# Design review: a two-helix minibinder on a thioredoxin-family protein

The target is a thioredoxin family protein from Desulfobacterales, and the sequence used may be one domain of it. Proteins of this family typically carry a pair of cysteines in a Cys-X-X-Cys motif that does redox chemistry.

Target sequence: MGEPIEAEKPQGLEVKVLGPGCPNCEKLEQMVYQVMETENIIGSVEHVRDLEEIASYGLVGLPALVINGEVKSVGRFPRESQLRDWFEQAAVHGH

The binder is a minibinder of 64 residues.

Starting binder sequence: SMKRALLRRAIAAYDLNVDAFNRIRDSKSPDDIMRKSILRMTIDFHRMLIAKLEREIAADEANQ

Backbone model:
């Protein structure tokens, strides 16, 4: 009758964009979605806006990009090619 | 004490970003206009974090 629930298949990229709701953070988030779509990468994207959650990373700058728990970019926009490299590397190893 | 360590870190980050902003404050280049926008957001974030931590520390001390 129903299909099995497979929501927790442990694959794909976990991407977080840290920053308060602002145009710079939205632009970074849009770039992340665009690269994932272009590269056909399965993953999740979360825009973290909570003050305490962002502060727990202890970062000097915003916006910040976190991939599979590792901070990759702080206080700047990475180049699209750099995102592609990070995403491909993370998708292969899962760390 | 953990809140005091977080407060010290937040203050240091705030000061670093203010210094960076001031170095390019008068620049009109498109790159620096973008950098100032990012720096303003970051400065505002740390200001809010500092205020929050100061309030929490004061509340904790008032309860002792």
């Amino acid at each position: 009758m129903g299909e099995p629930i497979e929501a927790e298949k442990p694959q794909g990229l976990e991407v977080k964009v840290l920053g308060p709701g602002c145009p710079n953070c939205e632009k970074l988030e849009q770039m992340v979605y665009q690269v994932m779509e272009t590269e056909n990468i399965i993953g999740s994207v979360e825009h973290v806006r909570d003050l305490e959650e962002i502060a727990s990373y202890g970062l000097v700058g915003l916006p910040a990009l976190v991939i599979n728990g590792e901070v990759k970019s702080v206080g700047r926009f990475p180049r699209e090619s750099q995102l592609r490299d990070w995403f491909e590397q993370a998708a292969v190893h899962g760390h | 004490s953990m809140k005091r360590a977080l407060l010290r870190r937040a203050i240091a980050a705030y000061d670093l970003n203010v210094d960076a902003f001031n170095r390019i404050r008068d620049s009109k280049s498109p790159d620096d206009i973008m950098r100032k926008s990012i720096l303003r957001m970051t400065i505002d974030f740390h200001r809010m974090l500092i205020a929050k931590l100061e309030r929490e520390i004061a509340a904790d001390e008032a309860n002792q």

The site surrounds the target's cysteine motif. Cys22, Asn24 and Cys25 lie at its centre, with Pro20 just before them. On one side, a helix offers Leu51, Glu52, Ile54 and Ala55. Next to it runs a loop, Gly58 to Pro63, rich in glycine and greasy side chains. On the far side sit Gly75, Arg76 and Phe77. The surface is therefore mostly hydrophobic, with one acidic spot at Glu52, one basic spot at Arg76, and exposed backbone along the loops.

The starting binder meets this site with two helices. From helix 1, Ala13 rests against the target's Val60, and Asn17 hydrogen-bonds to that residue's backbone. Helix 2 does most of the work. Its Met41 reaches Pro20, both cysteines, Leu62 and Pro63, while Phe45 fills the space between Leu51, Ile54, Ala55 and Leu62. Around them, Ser37 hydrogen-bonds to Asn24, Ile38 meets Pro63, Thr42 and His46 bond to loop backbone, Leu49 covers Ala55, and Lys52 pairs with Glu52. The binder's Glu56 sits near that same Glu52, negative facing negative.

Everything here is computed, not measured: the structures are models, and the rankings come from a model's own score for the interface. Each design below carries its swap on the incumbent, the best-ranked design up to that point.

## 1. Alanine in place of Leu16

Leu16 is on helix 1 of the binder, at the rim of the interface, where it makes only marginal contact with the target's Val60. The swap keeps the position nonpolar but removes most of the side chain.

This design ranks worse, and the incumbent stays as it was. Ala16 has no dependable contact with the target. The likely reason is lost hydrophobic bulk beside Val60, so even a residue at the rim seems to contribute.

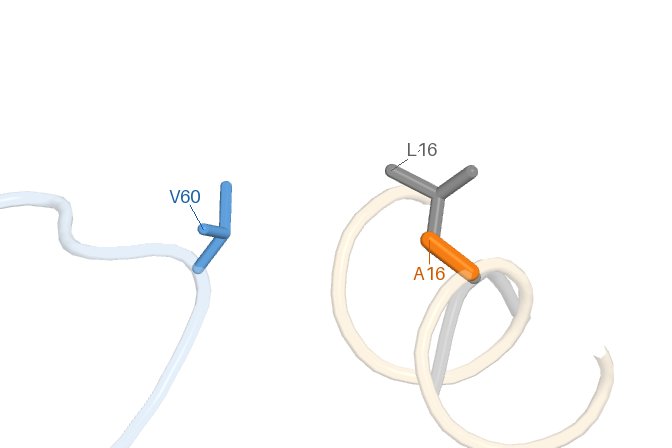
Alanine in place of the binder's Leu16, near the target's Val60; the old side chain is gray, the new one orange and the target's residues blue. Only one of the repeated predictions is pictured each time, with dashes for its possible hydrogen bonds; the text goes by what most predictions agree on, which may be fewer bonds.

## 2. Serine in place of Thr42

Thr42, on helix 2, sits against the target's Gly61, and its side chain hydrogen-bonds to the backbone of Leu62. Serine keeps the hydroxyl and drops a methyl group.

The two designs rank about the same, so Thr42 is kept. Ser42 reproduces both contacts. The hydroxyl is probably the part that matters here, with the methyl adding little that the model can detect.

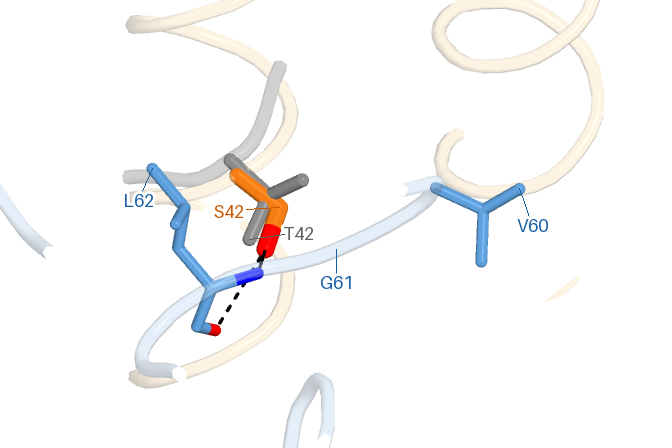
Serine in place of the binder's Thr42, beside the target's Val60, Gly61 and Leu62.

## 3. Arginine in place of Lys52

Lys52 lies further along helix 2, where it forms a salt bridge with the target's Glu52 and lies along that residue's side chain. Arginine is also positively charged, but larger.

There is no clear predicted change, and the incumbent keeps its lysine. Arg52 holds the salt bridge and leans on the neighbouring Leu51. Since both residues bring a positive charge to Glu52, it is reasonable that either one serves.

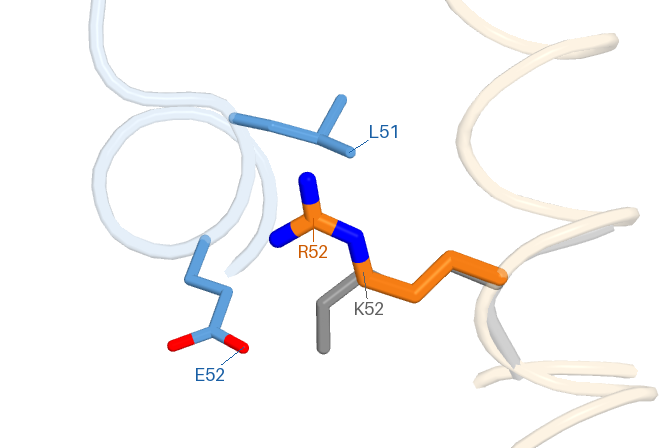
Arginine in place of the binder's Lys52, with the target's Leu51 and Glu52.

## 4. Arginine in place of Met48

Met48 is on helix 2 at the edge of the site, with no more than a glancing contact to the target's Leu51. The swap trades a flexible, greasy side chain for a long, positively charged one.

The result is a predicted gain, and the Arg48 design becomes the incumbent. Yet the direct contact hardly changes: Arg48 also only grazes Leu51. The contacts do not explain the improvement. One tentative reading is that a positive charge is welcome at an edge close to the acidic Glu52.

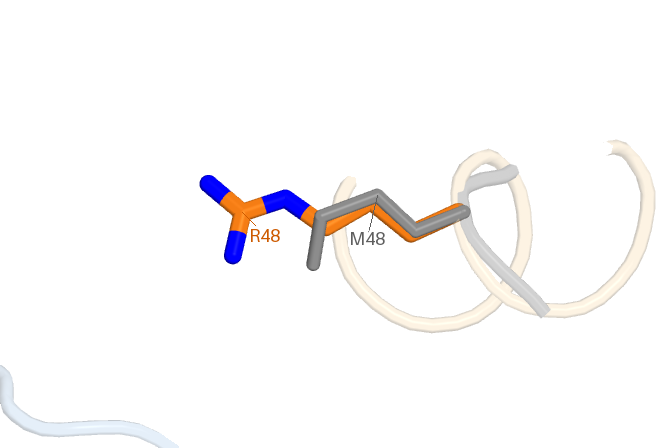
Arginine in place of the binder's Met48, with no target residue close enough to be drawn.

## 5. Isoleucine in place of Leu49

Leu49, on helix 2, covers the target's Ala55. Isoleucine has the same atoms and the same greasy character, but it branches closer to the backbone.

This design ranks far worse, a large predicted loss from a subtle swap, and Leu49 stays. Ile49 still meets Ala55 and even adds Leu51, while the binder's Lys52 gives up its own contact with Leu51. That exchange does not account for so large a drop. Because hydrophobicity is nearly unchanged, side-chain shape is the likelier cause.

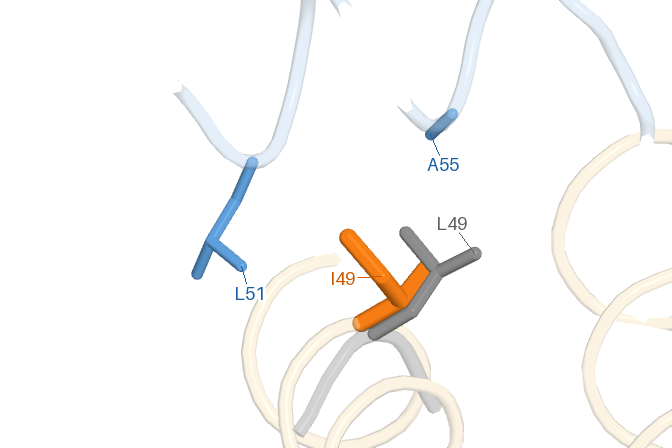
Isoleucine in place of the binder's Leu49, against the target's Leu51 and Ala55.

## 6. Leucine in place of Ile38

Ile38 is near the start of helix 2, on the side of the site that faces Arg76. In the incumbent's model it rests on the target's Arg76. The swap again exchanges two greasy residues of equal size, this time from isoleucine to leucine.

This one ranks far better and becomes the new incumbent. Leu38 touches Asn24 and Pro63 as well as Arg76, and the binder's Met34 now also reaches Asn24. The broader contact probably reflects leucine's different shape, since size and polarity are essentially the same.

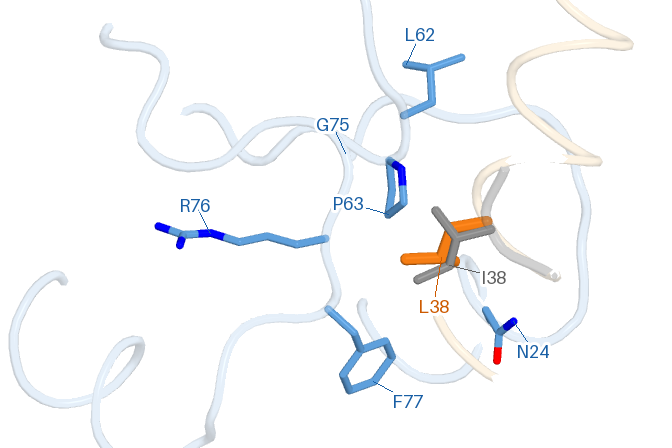
Leucine in place of the binder's Ile38, among the target's Asn24, Leu62, Pro63, Gly75, Arg76 and Phe77.

## 7. Tyrosine in place of Arg48

Position 48 comes up again, now holding the arginine brought in earlier. Arg48 makes only light contact with the target's Pro20 and Leu51. Tyrosine replaces its charge with an aromatic ring.

The predicted loss is large, and Arg48 remains. Tyr48 still brushes Leu51 but no longer Pro20. Such faint contacts cannot explain the size of the drop. The loss of positive charge is a plausible contributor, in line with arginine ranking above methionine here.

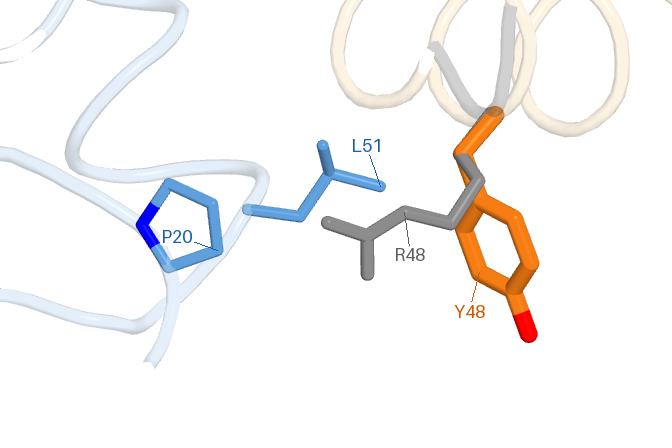
Tyrosine in place of the binder's Arg48, near the target's Pro20 and Leu51.

## 8. Isoleucine in place of Phe45

Phe45 sits in the middle of helix 2 and of the interface, touching the target's Leu51, Ile54, Ala55 and Leu62. Isoleucine is greasy too, but smaller and without a ring.

The design ranks far worse, so the incumbent keeps its phenylalanine. The model does not place this complex reliably enough for Ile45's contacts to be read. The likely reason is that isoleucine is too small to fill the hydrophobic space that the aromatic ring occupies.

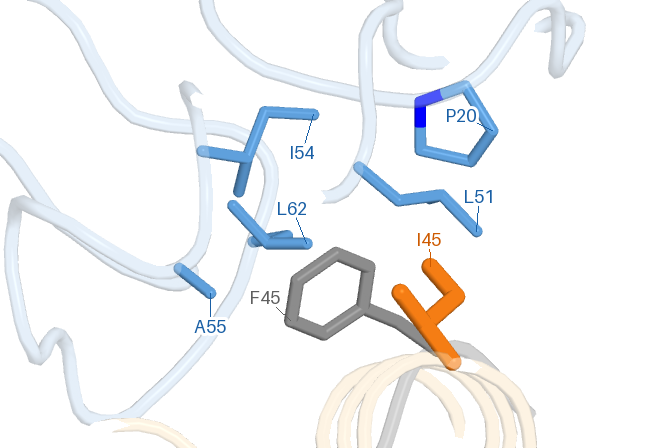
Isoleucine in place of the binder's Phe45, with the target's Pro20, Leu51, Ile54, Ala55 and Leu62.

## 9. Aspartate in place of Glu56

Glu56 is towards the far end of helix 2, close to the target's Glu52, which has the same negative charge. Aspartate is one carbon shorter and equally negative.

The ranking stays level, and Glu56 is retained. Asp56 leaves the two negative charges near each other. Shortening the side chain does not remove the probable repulsion, which fits the lack of change.

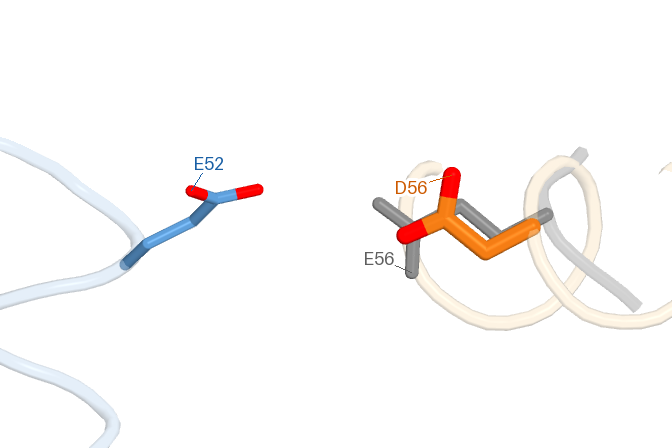
Aspartate in place of the binder's Glu56, near the target's Glu52.

## 10. Threonine in place of Leu38

The incumbent's Leu38 touches the target's Asn24, Pro63 and Arg76. Threonine is smaller and carries a hydroxyl.

This swap ranks far worse, and Leu38 stays. Thr38 keeps only Pro63, although the binder's Met34 picks up a contact with Phe77. A smaller, more polar side chain probably gives up too much of the hydrophobic contact that leucine provides.

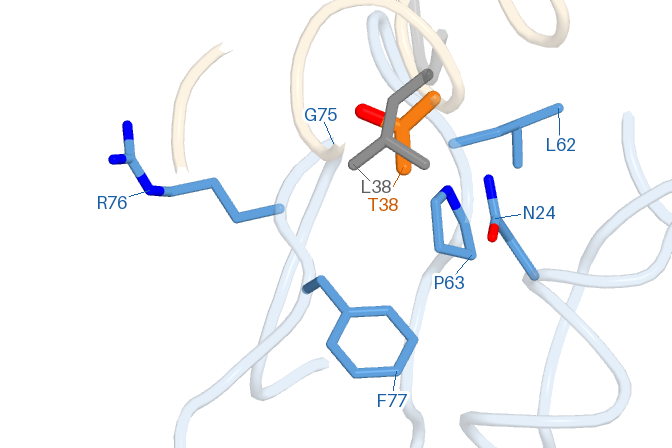
Threonine in place of the binder's Leu38, among the target's Asn24, Leu62, Pro63, Gly75, Arg76 and Phe77.

## 11. Glutamate in place of Leu38

The position is the same, and so is the starting point: Leu38 against Asn24, Pro63 and Arg76 of the target. Glutamate brings a negative charge within reach of the positive Arg76.

Here too the predicted loss is large, and the incumbent is unchanged. Glu38 does meet Arg76, along with Phe77, and its side chain hydrogen-bonds to the backbone of Phe77. The binder's Arg35 also gains contacts, with Gly75 and Arg76. Against this, Leu38's contacts with Asn24 and Pro63 disappear, as do those of Ala13 with Val60 and Met41 with Cys22. A charged group probably suits this largely greasy spot poorly, even with Arg76 nearby.

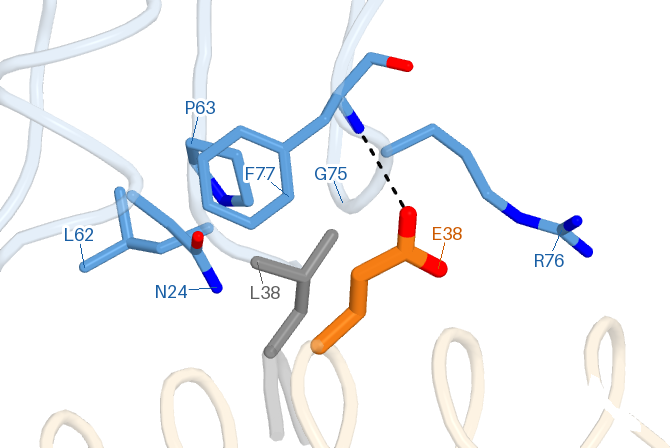
Glutamate in place of the binder's Leu38, with the target's Asn24, Leu62, Pro63, Gly75, Arg76 and Phe77.

## 12. Histidine in place of Leu38

Histidine offers a polar ring where Leu38 touches the target's Asn24, Pro63 and Arg76.

The design ranks far worse, and leucine holds its place. On paper the contacts look richer: His38 keeps all three partners, adds Gly75 and Phe77, and hydrogen-bonds to the backbone of Gly75. Only Met34's contact with Asn24 is lost. A longer contact list is evidently no guarantee of a better rank, and the ring's polarity may be what costs it.

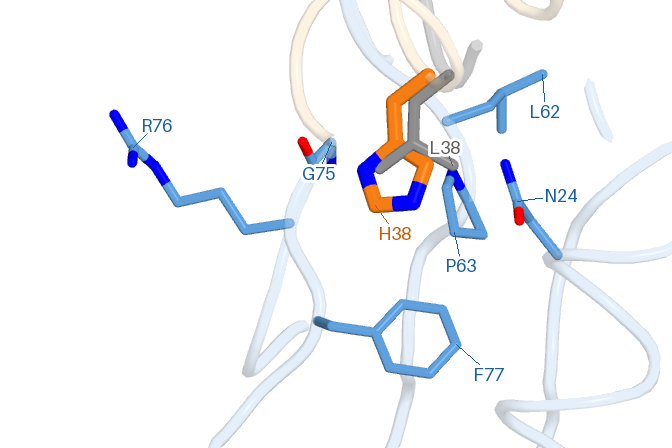
Histidine in place of the binder's Leu38, facing the target's Asn24, Leu62, Pro63, Gly75, Arg76 and Phe77.

## 13. Tyrosine in place of Ala13

Attention moves to helix 1, where the small Ala13 rests against the target's Val60. Tyrosine adds a large aromatic ring with a hydroxyl at its end.

This design ranks better and takes over as the incumbent. Tyr13 keeps Val60, adds Leu59, and makes a side-chain hydrogen bond to the backbone of Gly58. Tyrosine can serve both needs of this loop, greasy surface and exposed backbone, which is a likely source of the gain.

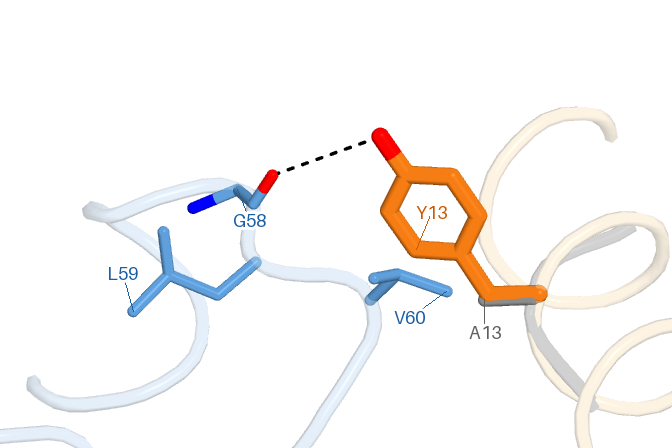
Tyrosine in place of the binder's Ala13, along the target's Gly58, Leu59 and Val60.

## 14. Tyrosine in place of Leu38

Back on helix 2, Leu38 still touches the target's Asn24, Pro63 and Arg76. The swap puts in a bulkier, aromatic side chain with a polar tip.

It ranks worse, though not by the largest margin, and Leu38 remains. Tyr38 keeps every one of leucine's partners and adds Phe77, so missing contacts are not the explanation. The extra bulk may simply fit less well.

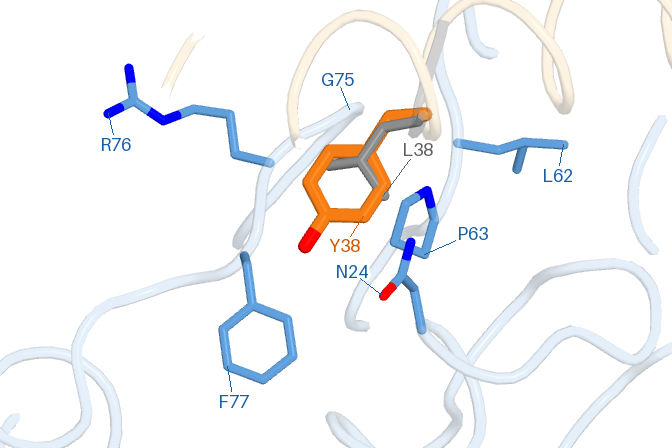
Tyrosine in place of the binder's Leu38, near the target's Asn24, Leu62, Pro63, Gly75, Arg76 and Phe77.

## 15. Tryptophan in place of Leu38

Tryptophan is the largest side chain available, and mostly greasy. It replaces the same Leu38, with the same contacts to Asn24, Pro63 and Arg76.

The outcome is a predicted loss, and the incumbent stands. Trp38 retains those partners and adds Gly75 and Phe77, so once more the contacts alone would not foretell the rank. Excess size is again the simplest inference.

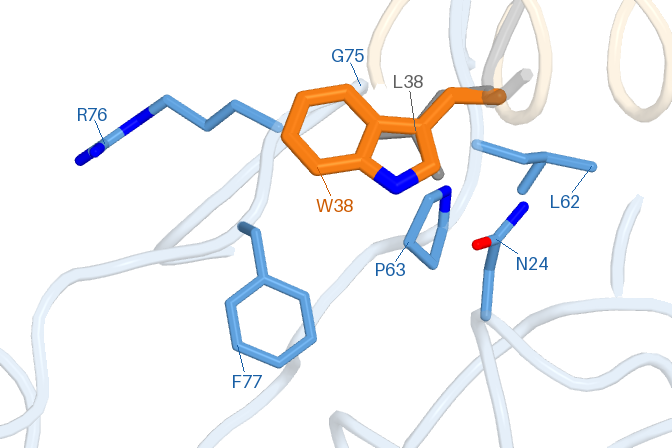
Tryptophan in place of the binder's Leu38, against the target's Asn24, Leu62, Pro63, Gly75, Arg76 and Phe77.

## 16. Leucine in place of Tyr13

Tyr13 on helix 1 touches the target's Leu59 and Val60 and hydrogen-bonds to the backbone of Gly58. Leucine is greasy but has neither ring nor hydroxyl.

This design ranks far worse, and Tyr13 is kept. Leu13 meets Val60 alone. The binder's Arg9 takes up a hydrogen bond to the backbone of Gly58, but His46 loses its own to the backbone of Val60. Hydrophobicity by itself does not seem to replace what tyrosine offers.

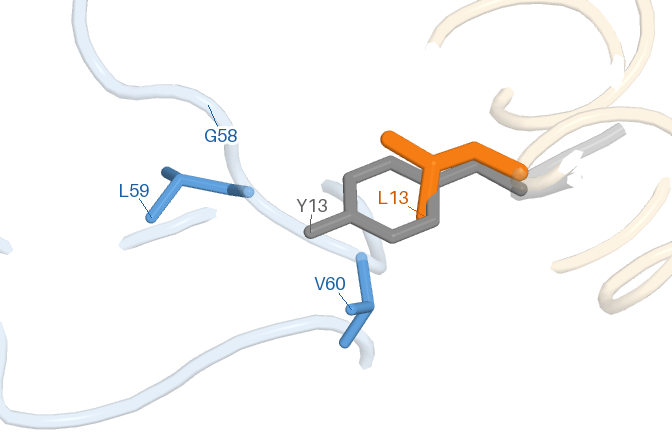
Leucine in place of the binder's Tyr13, beside the target's Gly58, Leu59 and Val60.

## 17. Aspartate in place of Tyr13

The same tyrosine, with its contacts to Gly58, Leu59 and Val60, gives way to a short, negatively charged side chain.

The design ranks worse, leaving the incumbent in place. Asp13 keeps contact with Val60 but loses Leu59 and the hydrogen bond to Gly58. A small charged group probably offers little to this greasy stretch of loop.

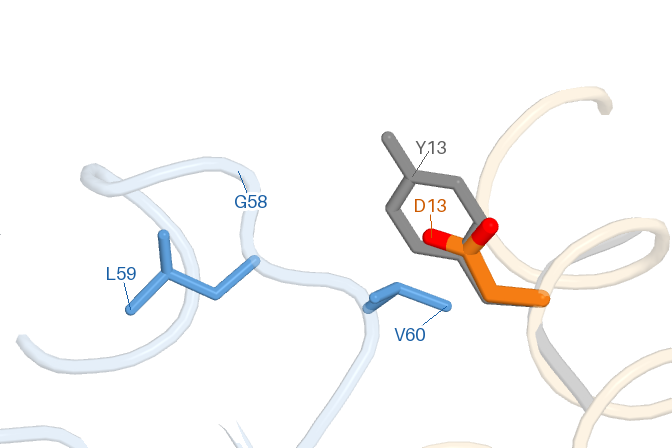
Aspartate in place of the binder's Tyr13, near the target's Gly58, Leu59 and Val60.

## The best-ranked design

The incumbent at the close carries three swaps from the start: tyrosine in place of Ala13, leucine in place of Ile38, and arginine in place of Met48. It ranks far better than the starting design, and its interface is modelled with confidence.

Final binder sequence: SMKRALLRRAIAYYDLNVDAFNRIRDSKSPDDIMRKSLLRMTIDFHRRLIAKLEREIAADEANQ

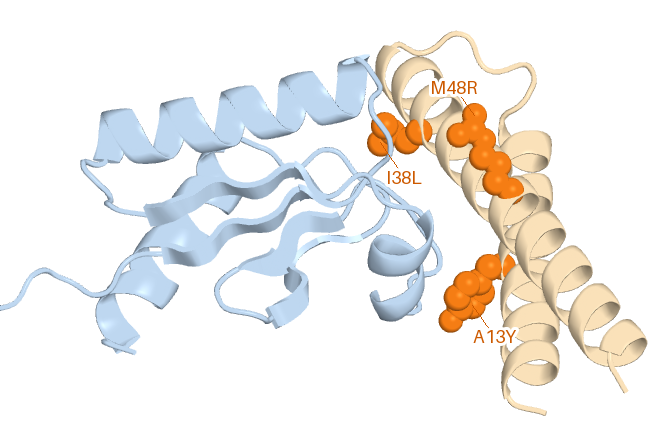
The whole final complex, with the target in pale blue, the binder in pale orange, and the side chains that differ from the start (Tyr13, Leu38 and Arg48) as orange spheres.

## What this target wants from a binder

The predictions favor a hydrophobic helix laid across the cysteine motif, with polar side chains serving the loop backbone around it. Phenylalanine at 45 and leucine at 49 look hard to replace, as isoleucine brings a large predicted loss at either. Met41 spans the motif itself, but it is never varied, so its importance is inferred from its contacts only.

Position 38 favors leucine specifically. Isoleucine, threonine, glutamate, histidine, tyrosine and tryptophan all rank lower, the polar and charged choices by a wide margin. A mid-sized, flexible, greasy side chain seems best there, and added contacts with Gly75 or Phe77 do not make up for the wrong residue.

On helix 1, position 13 favors tyrosine, which combines a ring with a hydrogen bond to Gly58; alanine, leucine and aspartate each rank below it. Leucine at 16 is worth keeping as well.

Around the rim, charge appears to matter more than exact shape. Position 52 needs a positive residue opposite the target's Glu52, lysine or arginine alike. Position 48 favors arginine over methionine and tyrosine, for reasons the contacts leave open. Position 42 needs a small hydroxyl residue, threonine or serine. At 56, glutamate and aspartate rank alike, both negative beside Glu52; a neutral or positive residue there is an untested idea.

What to avoid, on these predictions, is polarity or excess bulk at 38, loss of the ring at 45, and judging a swap by how many neighbours it touches.